# Minibinder edits against cytochrome c4

The target is cytochrome c4 from Gammaproteobacteria, and the binder is a single chain of 64 residues.

Target sequence: MKRTIAWLSLFLLGTAWAGPSSEVAWTPETLRLVKGGDAVKGKELAAQCISCHGENGVASNPAWPSLAGQLPAYTFKQLRDYKTKHRQNPMMAGVAAGLSDQDMADLAAYYAGLPPPPAKAGAGAKDGEKLAVRGDNKRLIPACAACHGGHGEGKAVDMAALAGQNADYLKQTLRAFREGKRANDIYSRMRNIAKALSDKEIEALAAYYAGLTR

Starting design: MEEEEEEIFKQIDKEAKILIKKYMEEGMDVNDITYEIYKKSGLPEEFKAILFSRVFDEVEKIFS

Nobody has measured binding here: every structure, contact and effect below is computed by a structure prediction model.

## Round 1: M24F

The reference is the starting design. Met24 of the binder sits near the end of helix 1, where its side chain packs against the target's Pro28. The edit replaces this flexible, nonpolar side chain with an aromatic one.

M24F is expected to hurt, and by a large margin, so Met24 stays. The model no longer settles on a reliable placement for the binder, which leaves no new contacts to read. Phenylalanine is nonpolar too, so polarity does not explain the loss.

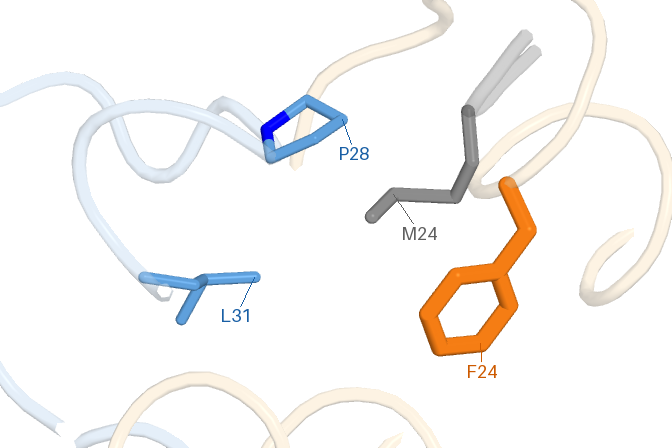
Close-up of M24F, the variant laid onto the earlier design's pose, with the old side chain in gray, the new one in orange and the target's Pro28 and Leu31 in blue. Here and below, any dashes link polar atoms that lie close in one sampled model; the text goes by what most predictions agree on, which may be fewer bonds.

## Round 2: D32K

Asp32 lies in helix 2 of the binder and hydrogen-bonds to the target's Tyr187. The edit puts a long, positively charged lysine in place of a short, negatively charged side chain.

The variant is predicted to bind more weakly, a plain loss, and the reference keeps Asp32. Its position on the target is not predicted with confidence, so the fate of the Tyr187 contact is unknown. The reversed charge and greater length probably make lysine a poor stand-in for aspartate here.

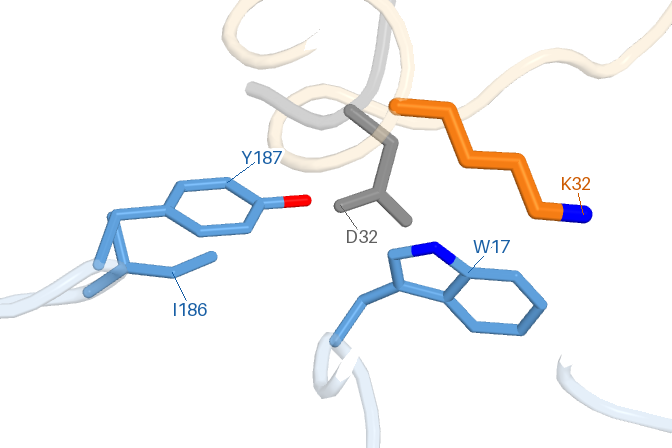
Close-up of D32K, the variant laid onto the earlier design's pose, with the target's Trp17, Ile186 and Tyr187.

## Round 3: A49P

Ala49 is in the early part of helix 3, and its small side chain packs on the target's Pro142. The edit brings in proline, which is larger but also restricts the backbone.

By the score, A49P is superior, and it becomes part of the reference. The whole pose shifts. Pro49 now packs on the target's Ile193, while nearby Glu45 gains a hydrogen bond to Asn192, Glu46 packs on Leu140, and the side chain of Lys48 bonds to the backbone of Tyr187. There are costs: Asp29 no longer packs on Trp26, Asn31 loses its hydrogen bond to Arg189, and the backbone of Ser64 loses its bond to Lys35. The larger nonpolar side chain may help, but with so much moving at once, its own share is unclear.

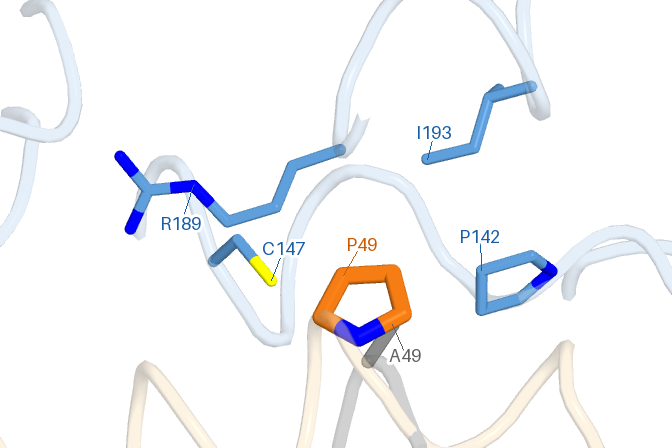
Close-up of A49P, the old binder laid onto the new pose, with the target's Pro142, Cys147, Arg189 and Ile193.

## Round 4: D29Q and I50T

Two edits come together. Asp29, in the loop before helix 2, packs on the target's Ala25 and uses its side chain to hydrogen-bond to the backbone of Trp26. Ile50, in helix 3, packs on Pro142. The edits give position 29 an uncharged, longer glutamine and position 50 a more polar threonine.

A large predicted loss follows, and neither edit is kept. With no dependable pose for the pair, the contacts cannot show which edit does the harm. Threonine is probably less suited than isoleucine to a nonpolar partner such as Pro142, but the glutamine could matter as much.

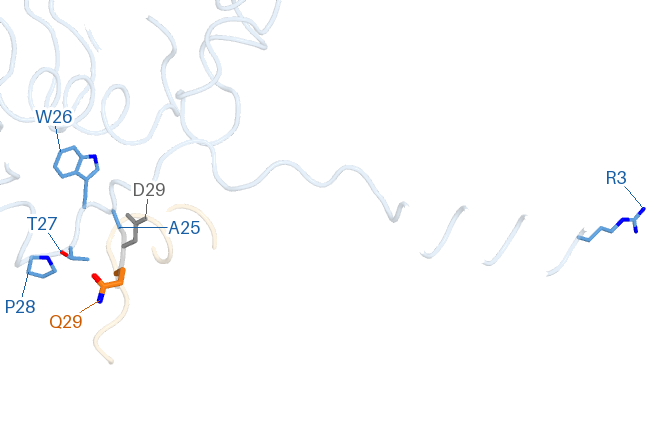
Close-up of D29Q, with the target's Arg3, Ala25, Trp26, Thr27 and Pro28.

## Round 5: S53L

Ser53 is in the middle of helix 3. Its side chain hydrogen-bonds to the backbone of the target's Ala146 and also to Lys155, and it packs on Cys147 and Met159. The edit swaps this small polar residue for a bulky nonpolar one.

S53L is far inferior by the score, and serine remains in the reference. The model finds no trustworthy arrangement for the variant. Leucine's side chain cannot form hydrogen bonds, which likely accounts for at least part of the loss.

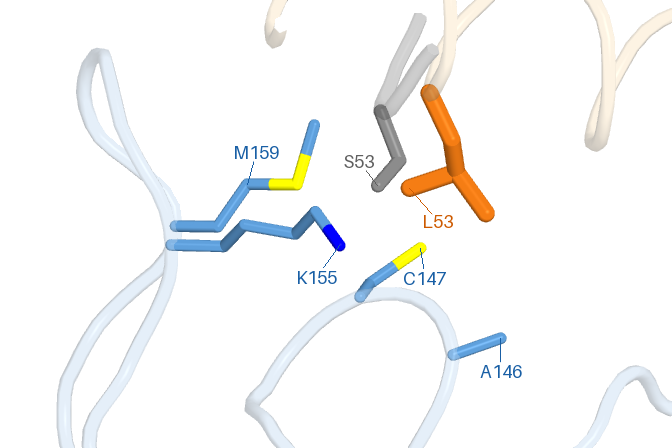
Close-up of S53L, with the target's Ala146, Cys147, Lys155 and Met159.

## Round 6: D32E

This edit returns to Asp32 and its hydrogen bond to the target's Tyr187. Glutamate keeps the negative charge and adds one carbon to the side chain.

Even so, it is expected to hurt badly, and Asp32 stays. Again the predicted placement is too uncertain to show what replaces the old contact. Since the charge is unchanged, the extra length is the likelier problem.

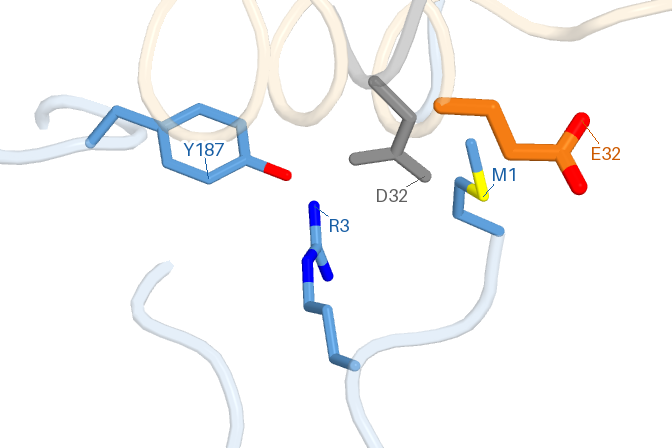
Close-up of D32E, the variant laid onto the earlier design's pose, with the target's Met1, Arg3 and Tyr187.

## Round 7: F56L

Phe56, in the second half of helix 3, packs on the target's Ala156, Val157 and Met159. The edit keeps the side chain nonpolar but makes it smaller and removes the aromatic ring.

The model predicts much weaker binding, and the reference is unchanged. No pose emerges with confidence. A plausible reading is that leucine is too small to replace the ring's broad nonpolar surface.

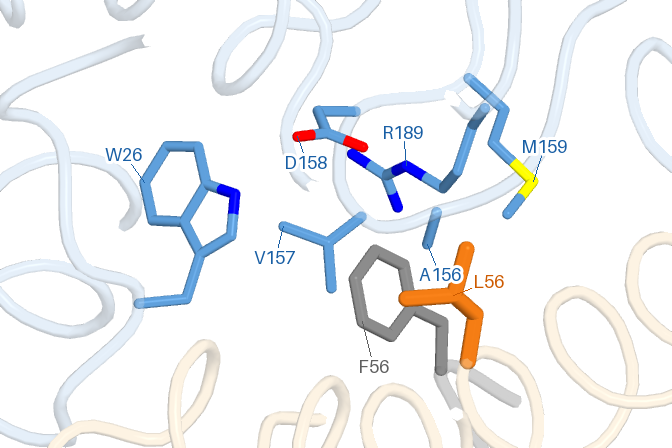
Close-up of F56L, the variant laid onto the earlier design's pose, with the target's Trp26, Ala156, Val157, Asp158, Met159 and Arg189.

## Round 8: M24I

Met24 still packs on the target's Pro28. Here it becomes isoleucine, which is also nonpolar but shorter and branched.

This is another large predicted loss, so methionine stays. The binder's placement is again unreliable. Isoleucine's shorter reach may be a poorer match for Pro28, though the model gives no contacts to confirm it.

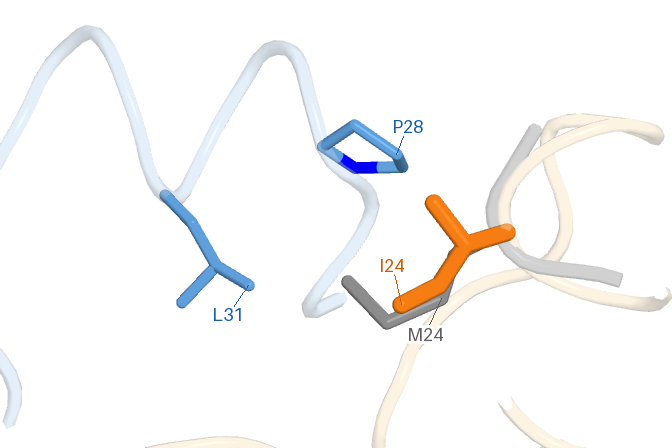
Close-up of M24I, the variant laid onto the earlier design's pose, with the target's Pro28 and Leu31.

## Round 9: M24F

The edit from round 1 is tried again, now on a reference that carries A49P. Met24 has the same partner as before, the target's Pro28.

This time M24F is predicted to bind more tightly, and it joins the reference. Phe24 packs on both Pro28 and Leu31, probably because the larger aromatic side chain covers more of this nonpolar patch. The opposite results show that an edit's value can depend on its background, although the contacts do not reveal how A49P makes the difference.

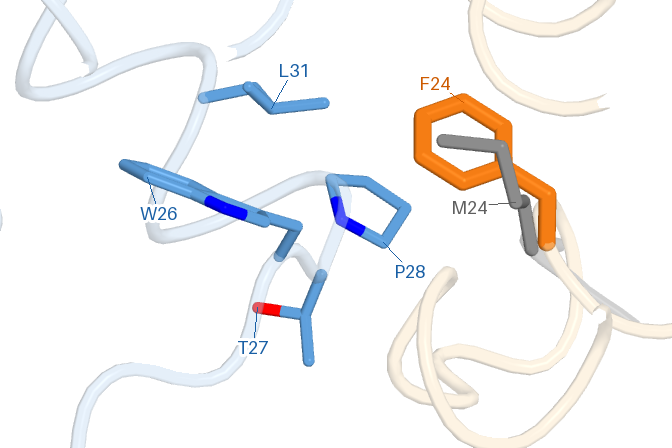
Close-up of M24F, with the target's Trp26, Thr27, Pro28 and Leu31.

## Round 10: E46L and S64N

Glu46, early in helix 3, packs on the target's Leu140 despite its charge. Ser64, the binder's last residue, makes only marginal contact with Lys35. The edits make position 46 nonpolar and give position 64 a larger polar side chain.

Together they are expected to help, and both are carried forward. Leu46 packs on Asn137, Leu140, Ile141 and Pro142, while Asn64 forms a hydrogen bond to Lys35. Replacing a charged side chain with a nonpolar one likely suits the mostly nonpolar surroundings of position 46, but the pair does not separate its effect from that of S64N.

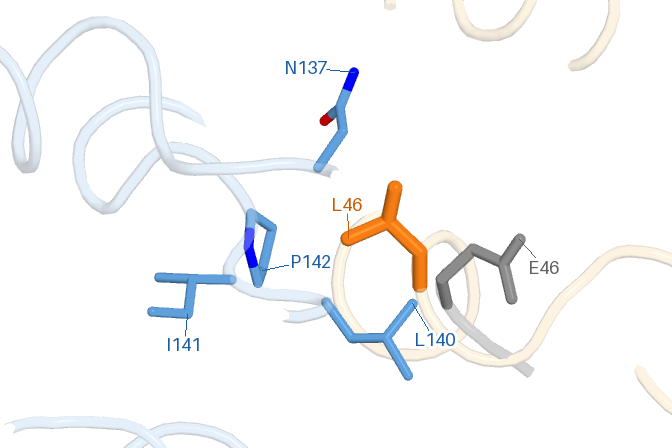
Close-up of E46L, with the target's Asn137, Leu140, Ile141 and Pro142.

## Round 11: I50L, F52Y and F56I

All three edits fall in helix 3. Ile50 packs on the target's Pro142, Phe52 on Tyr187 and Arg189, and Phe56 on Ala156, Val157 and Met159. Position 50 changes from one nonpolar shape to another, position 52 gains a hydroxyl, and position 56 loses its ring.

The combination is far inferior by the score, and none of it is kept. The pose shifts. Leu50 only grazes Ala146 and Cys147. Tyr52 hydrogen-bonds to Asp158 and packs on Asp158, Met159 and Arg189, but no longer on Tyr187. Ile56 keeps Val157 and Met159 but loses Ala156. Elsewhere, Pro49 gains Arg189, while Leu46 gives up Asn137 and Pro142. The smaller, ringless side chain at position 56 may contribute, but the blame cannot be divided among the three.

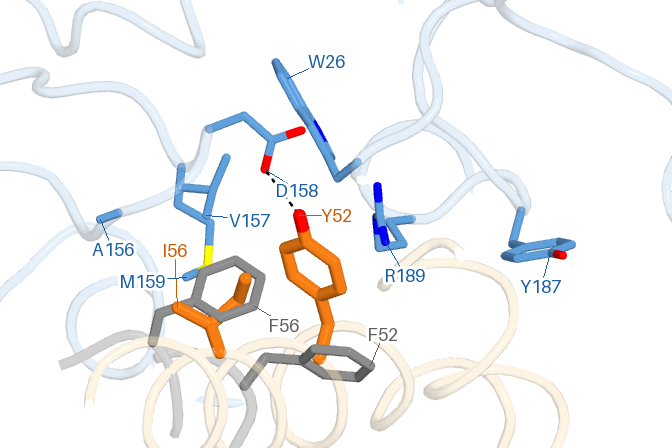
Close-up of F52Y and F56I, with the target's Trp26, Ala156, Val157, Asp158, Met159, Tyr187 and Arg189.

## Round 12: F56Y

Phe56 still packs on the target's Ala156, Val157 and Met159. Tyrosine keeps the aromatic ring and adds a hydroxyl group.

The predicted effect is neutral, and the reference keeps phenylalanine. Tyr56 holds all three old contacts, packs on Asp158 as well, and forms hydrogen bonds to Asp158 and Arg189. The retained ring probably explains why the change is tolerated; why the added bonds bring no gain is not evident from the contacts.

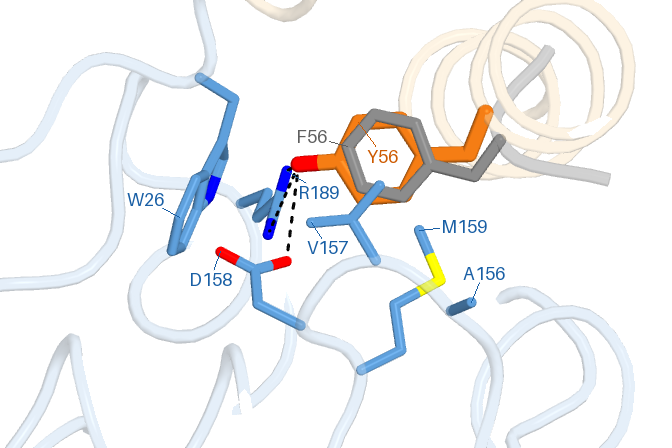
Close-up of F56Y, with the target's Trp26, Ala156, Val157, Asp158, Met159 and Arg189.

## Round 13: D29I and R54N

Asp29 packs on the target's Ala25 and, through its side chain, hydrogen-bonds to the backbone of Trp26. Arg54, in helix 3, has no steady contact with the target. The edits place a nonpolar isoleucine at 29 and a shorter, uncharged asparagine at 54.

The pair is expected to hurt severely, and both old residues stay. No convincing pose is found. Isoleucine's side chain cannot make Asp29's hydrogen bond, a likely source of trouble, though R54N may also play a part.

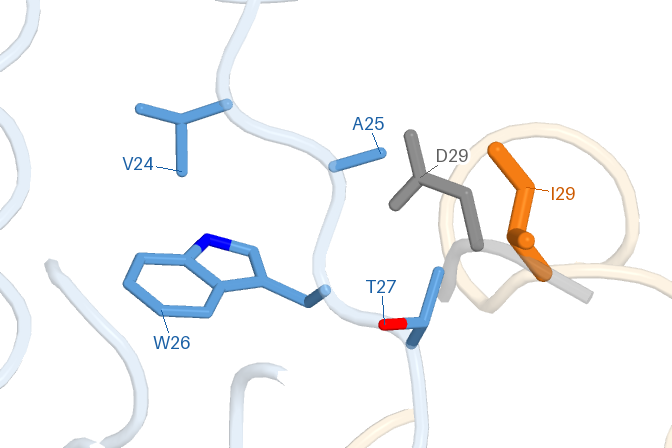
Close-up of D29I, with the target's Val24, Ala25, Trp26 and Thr27.

## Round 14: E45L and F56Y

Glu45, at the start of helix 3, hydrogen-bonds to the target's Asn192. Here it becomes a nonpolar leucine, alongside the tyrosine already seen at position 56.

By the score, the variant is level with the reference, so neither edit is adopted. Leu45 loses the hydrogen bond and makes only slight contact with Leu140. Tyr56 again packs on Ala156, Val157, Asp158 and Met159 and hydrogen-bonds to Asp158 and Arg189. The Asn192 bond may therefore count for little, unless Tyr56 offsets its loss.

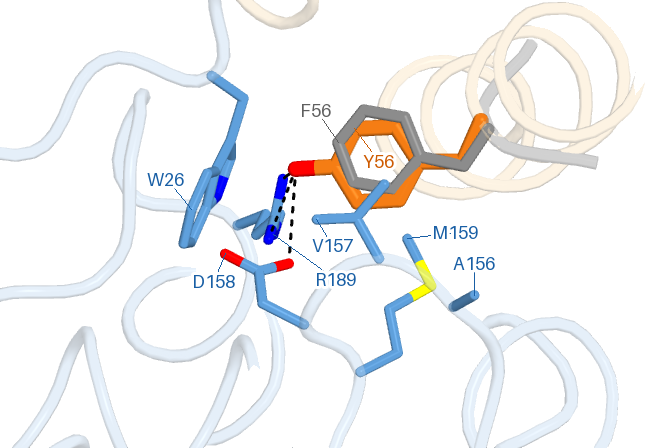
Close-up of F56Y, with the target's Trp26, Ala156, Val157, Asp158, Met159 and Arg189.

## Round 15: A16S, M28E and F56Y

Ala16, in helix 1, has no steady contact with the target. Met28, in the loop after that helix, lightly touches Trp26 and Thr27. Phe56 packs as before. The edits add a small polar group at 16, a negative charge at 28 and a hydroxyl at 56.

A predicted gain results, and all three enter the reference. Ser16 still has no steady contact, and Glu28 makes only light contact with Trp26, Thr27 and Pro28. Tyr56 packs on Ala156, Val157 and Met159 and hydrogen-bonds to Arg189. Met1 now packs on Asn137, and Tyr23 on Thr27 and Pro28, while Phe24 loses Pro28 and Leu31 and Asn31 loses its bond to Arg189. Because F56Y is neutral alone, the gain seems to depend on its companions, but the contacts do not show which one matters.

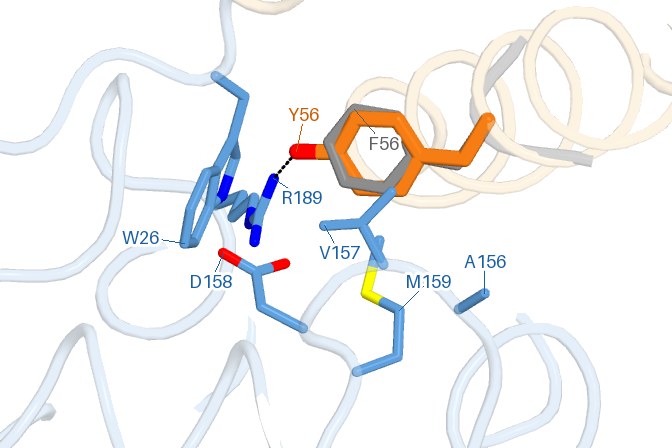
Close-up of F56Y, with the target's Trp26, Ala156, Val157, Asp158, Met159 and Arg189.

## Round 16: V30A and F63L

Val30, at the start of helix 2, pairs backbone to backbone with the target's Trp26 and also packs on it. Phe63, near the end of helix 3, packs on Lys35. The edits shrink the first side chain and exchange the second's ring for a smaller nonpolar group.

This pair is superior by the score, and both edits are kept. Ala30 retains the backbone hydrogen bond but not the packing. Leu63 packs on Pro28, Leu31 and Arg32. Phe24 regains Pro28 and Leu31 and adds Thr27, whereas Tyr23 leaves Thr27 and Pro28, and Asp29 no longer packs on Trp26. Leucine may suit this largely nonpolar patch better, but V30A could share the credit.

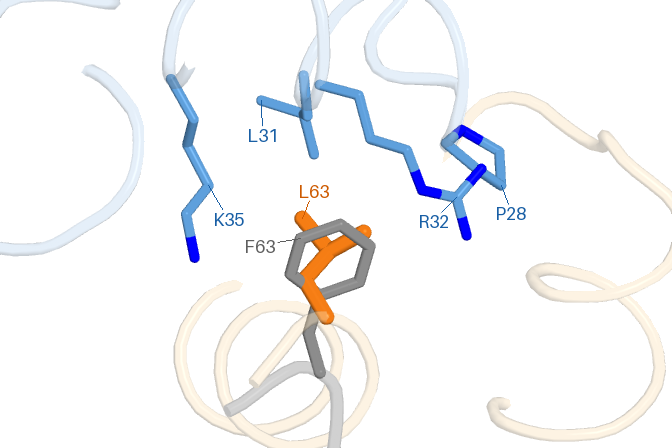
Close-up of F63L, with the target's Pro28, Leu31, Arg32 and Lys35.

## The best design

The best design overall is the one from round 16. It carries M24F, A49P, E46L, S64N, A16S, M28E, F56Y, V30A and F63L, and is predicted to bind far more tightly than the starting design.

Final design: MEEEEEEIFKQIDKESKILIKKYFEEGEDANDITYEIYKKSGLPELFKPILFSRVYDEVEKILN

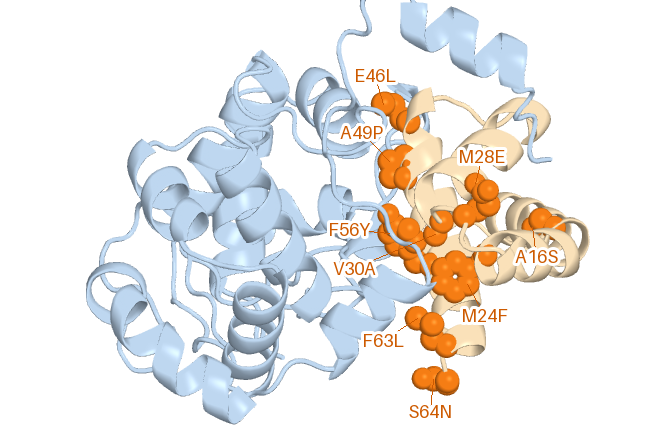
The whole final complex, with the target in pale blue, the binder in pale orange and the side chains that differ from the start as orange spheres.

## What this target wants from a binder

The predictions favor nonpolar side chains on two patches of the target. Around Pro28 and Leu31, they favor phenylalanine at binder position 24 once Pro49 is present, and leucine at 63, though the latter was tested only with V30A. Around Leu140, Ile141 and Pro142, they favor leucine at 46, tested only alongside S64N. Ile50 also packs here; its threonine and leucine replacements both appear in losing combinations, so keeping it is the cautious choice.

Position 56 appears to need an aromatic ring against Ala156, Val157 and Met159. Leucine alone is predicted to hurt badly, and isoleucine appears in a poor combination, while tyrosine is tolerated and features in the final design.

Small polar side chains matter too. Asp32, beside Tyr187, is best left alone, since both a longer acid and a lysine are expected to weaken binding. Ser53 should not become a bulky nonpolar residue. Asp29 is worth keeping for its bond to the backbone of Trp26, although both of its replacements were tested with other edits. Asp57, never varied, forms a salt bridge with Lys155 that seems sensible to preserve. Position 45 looks more forgiving.

Finally, the predictions favor retesting a promising edit when the background changes: M24F goes from a large predicted loss to a gain after A49P.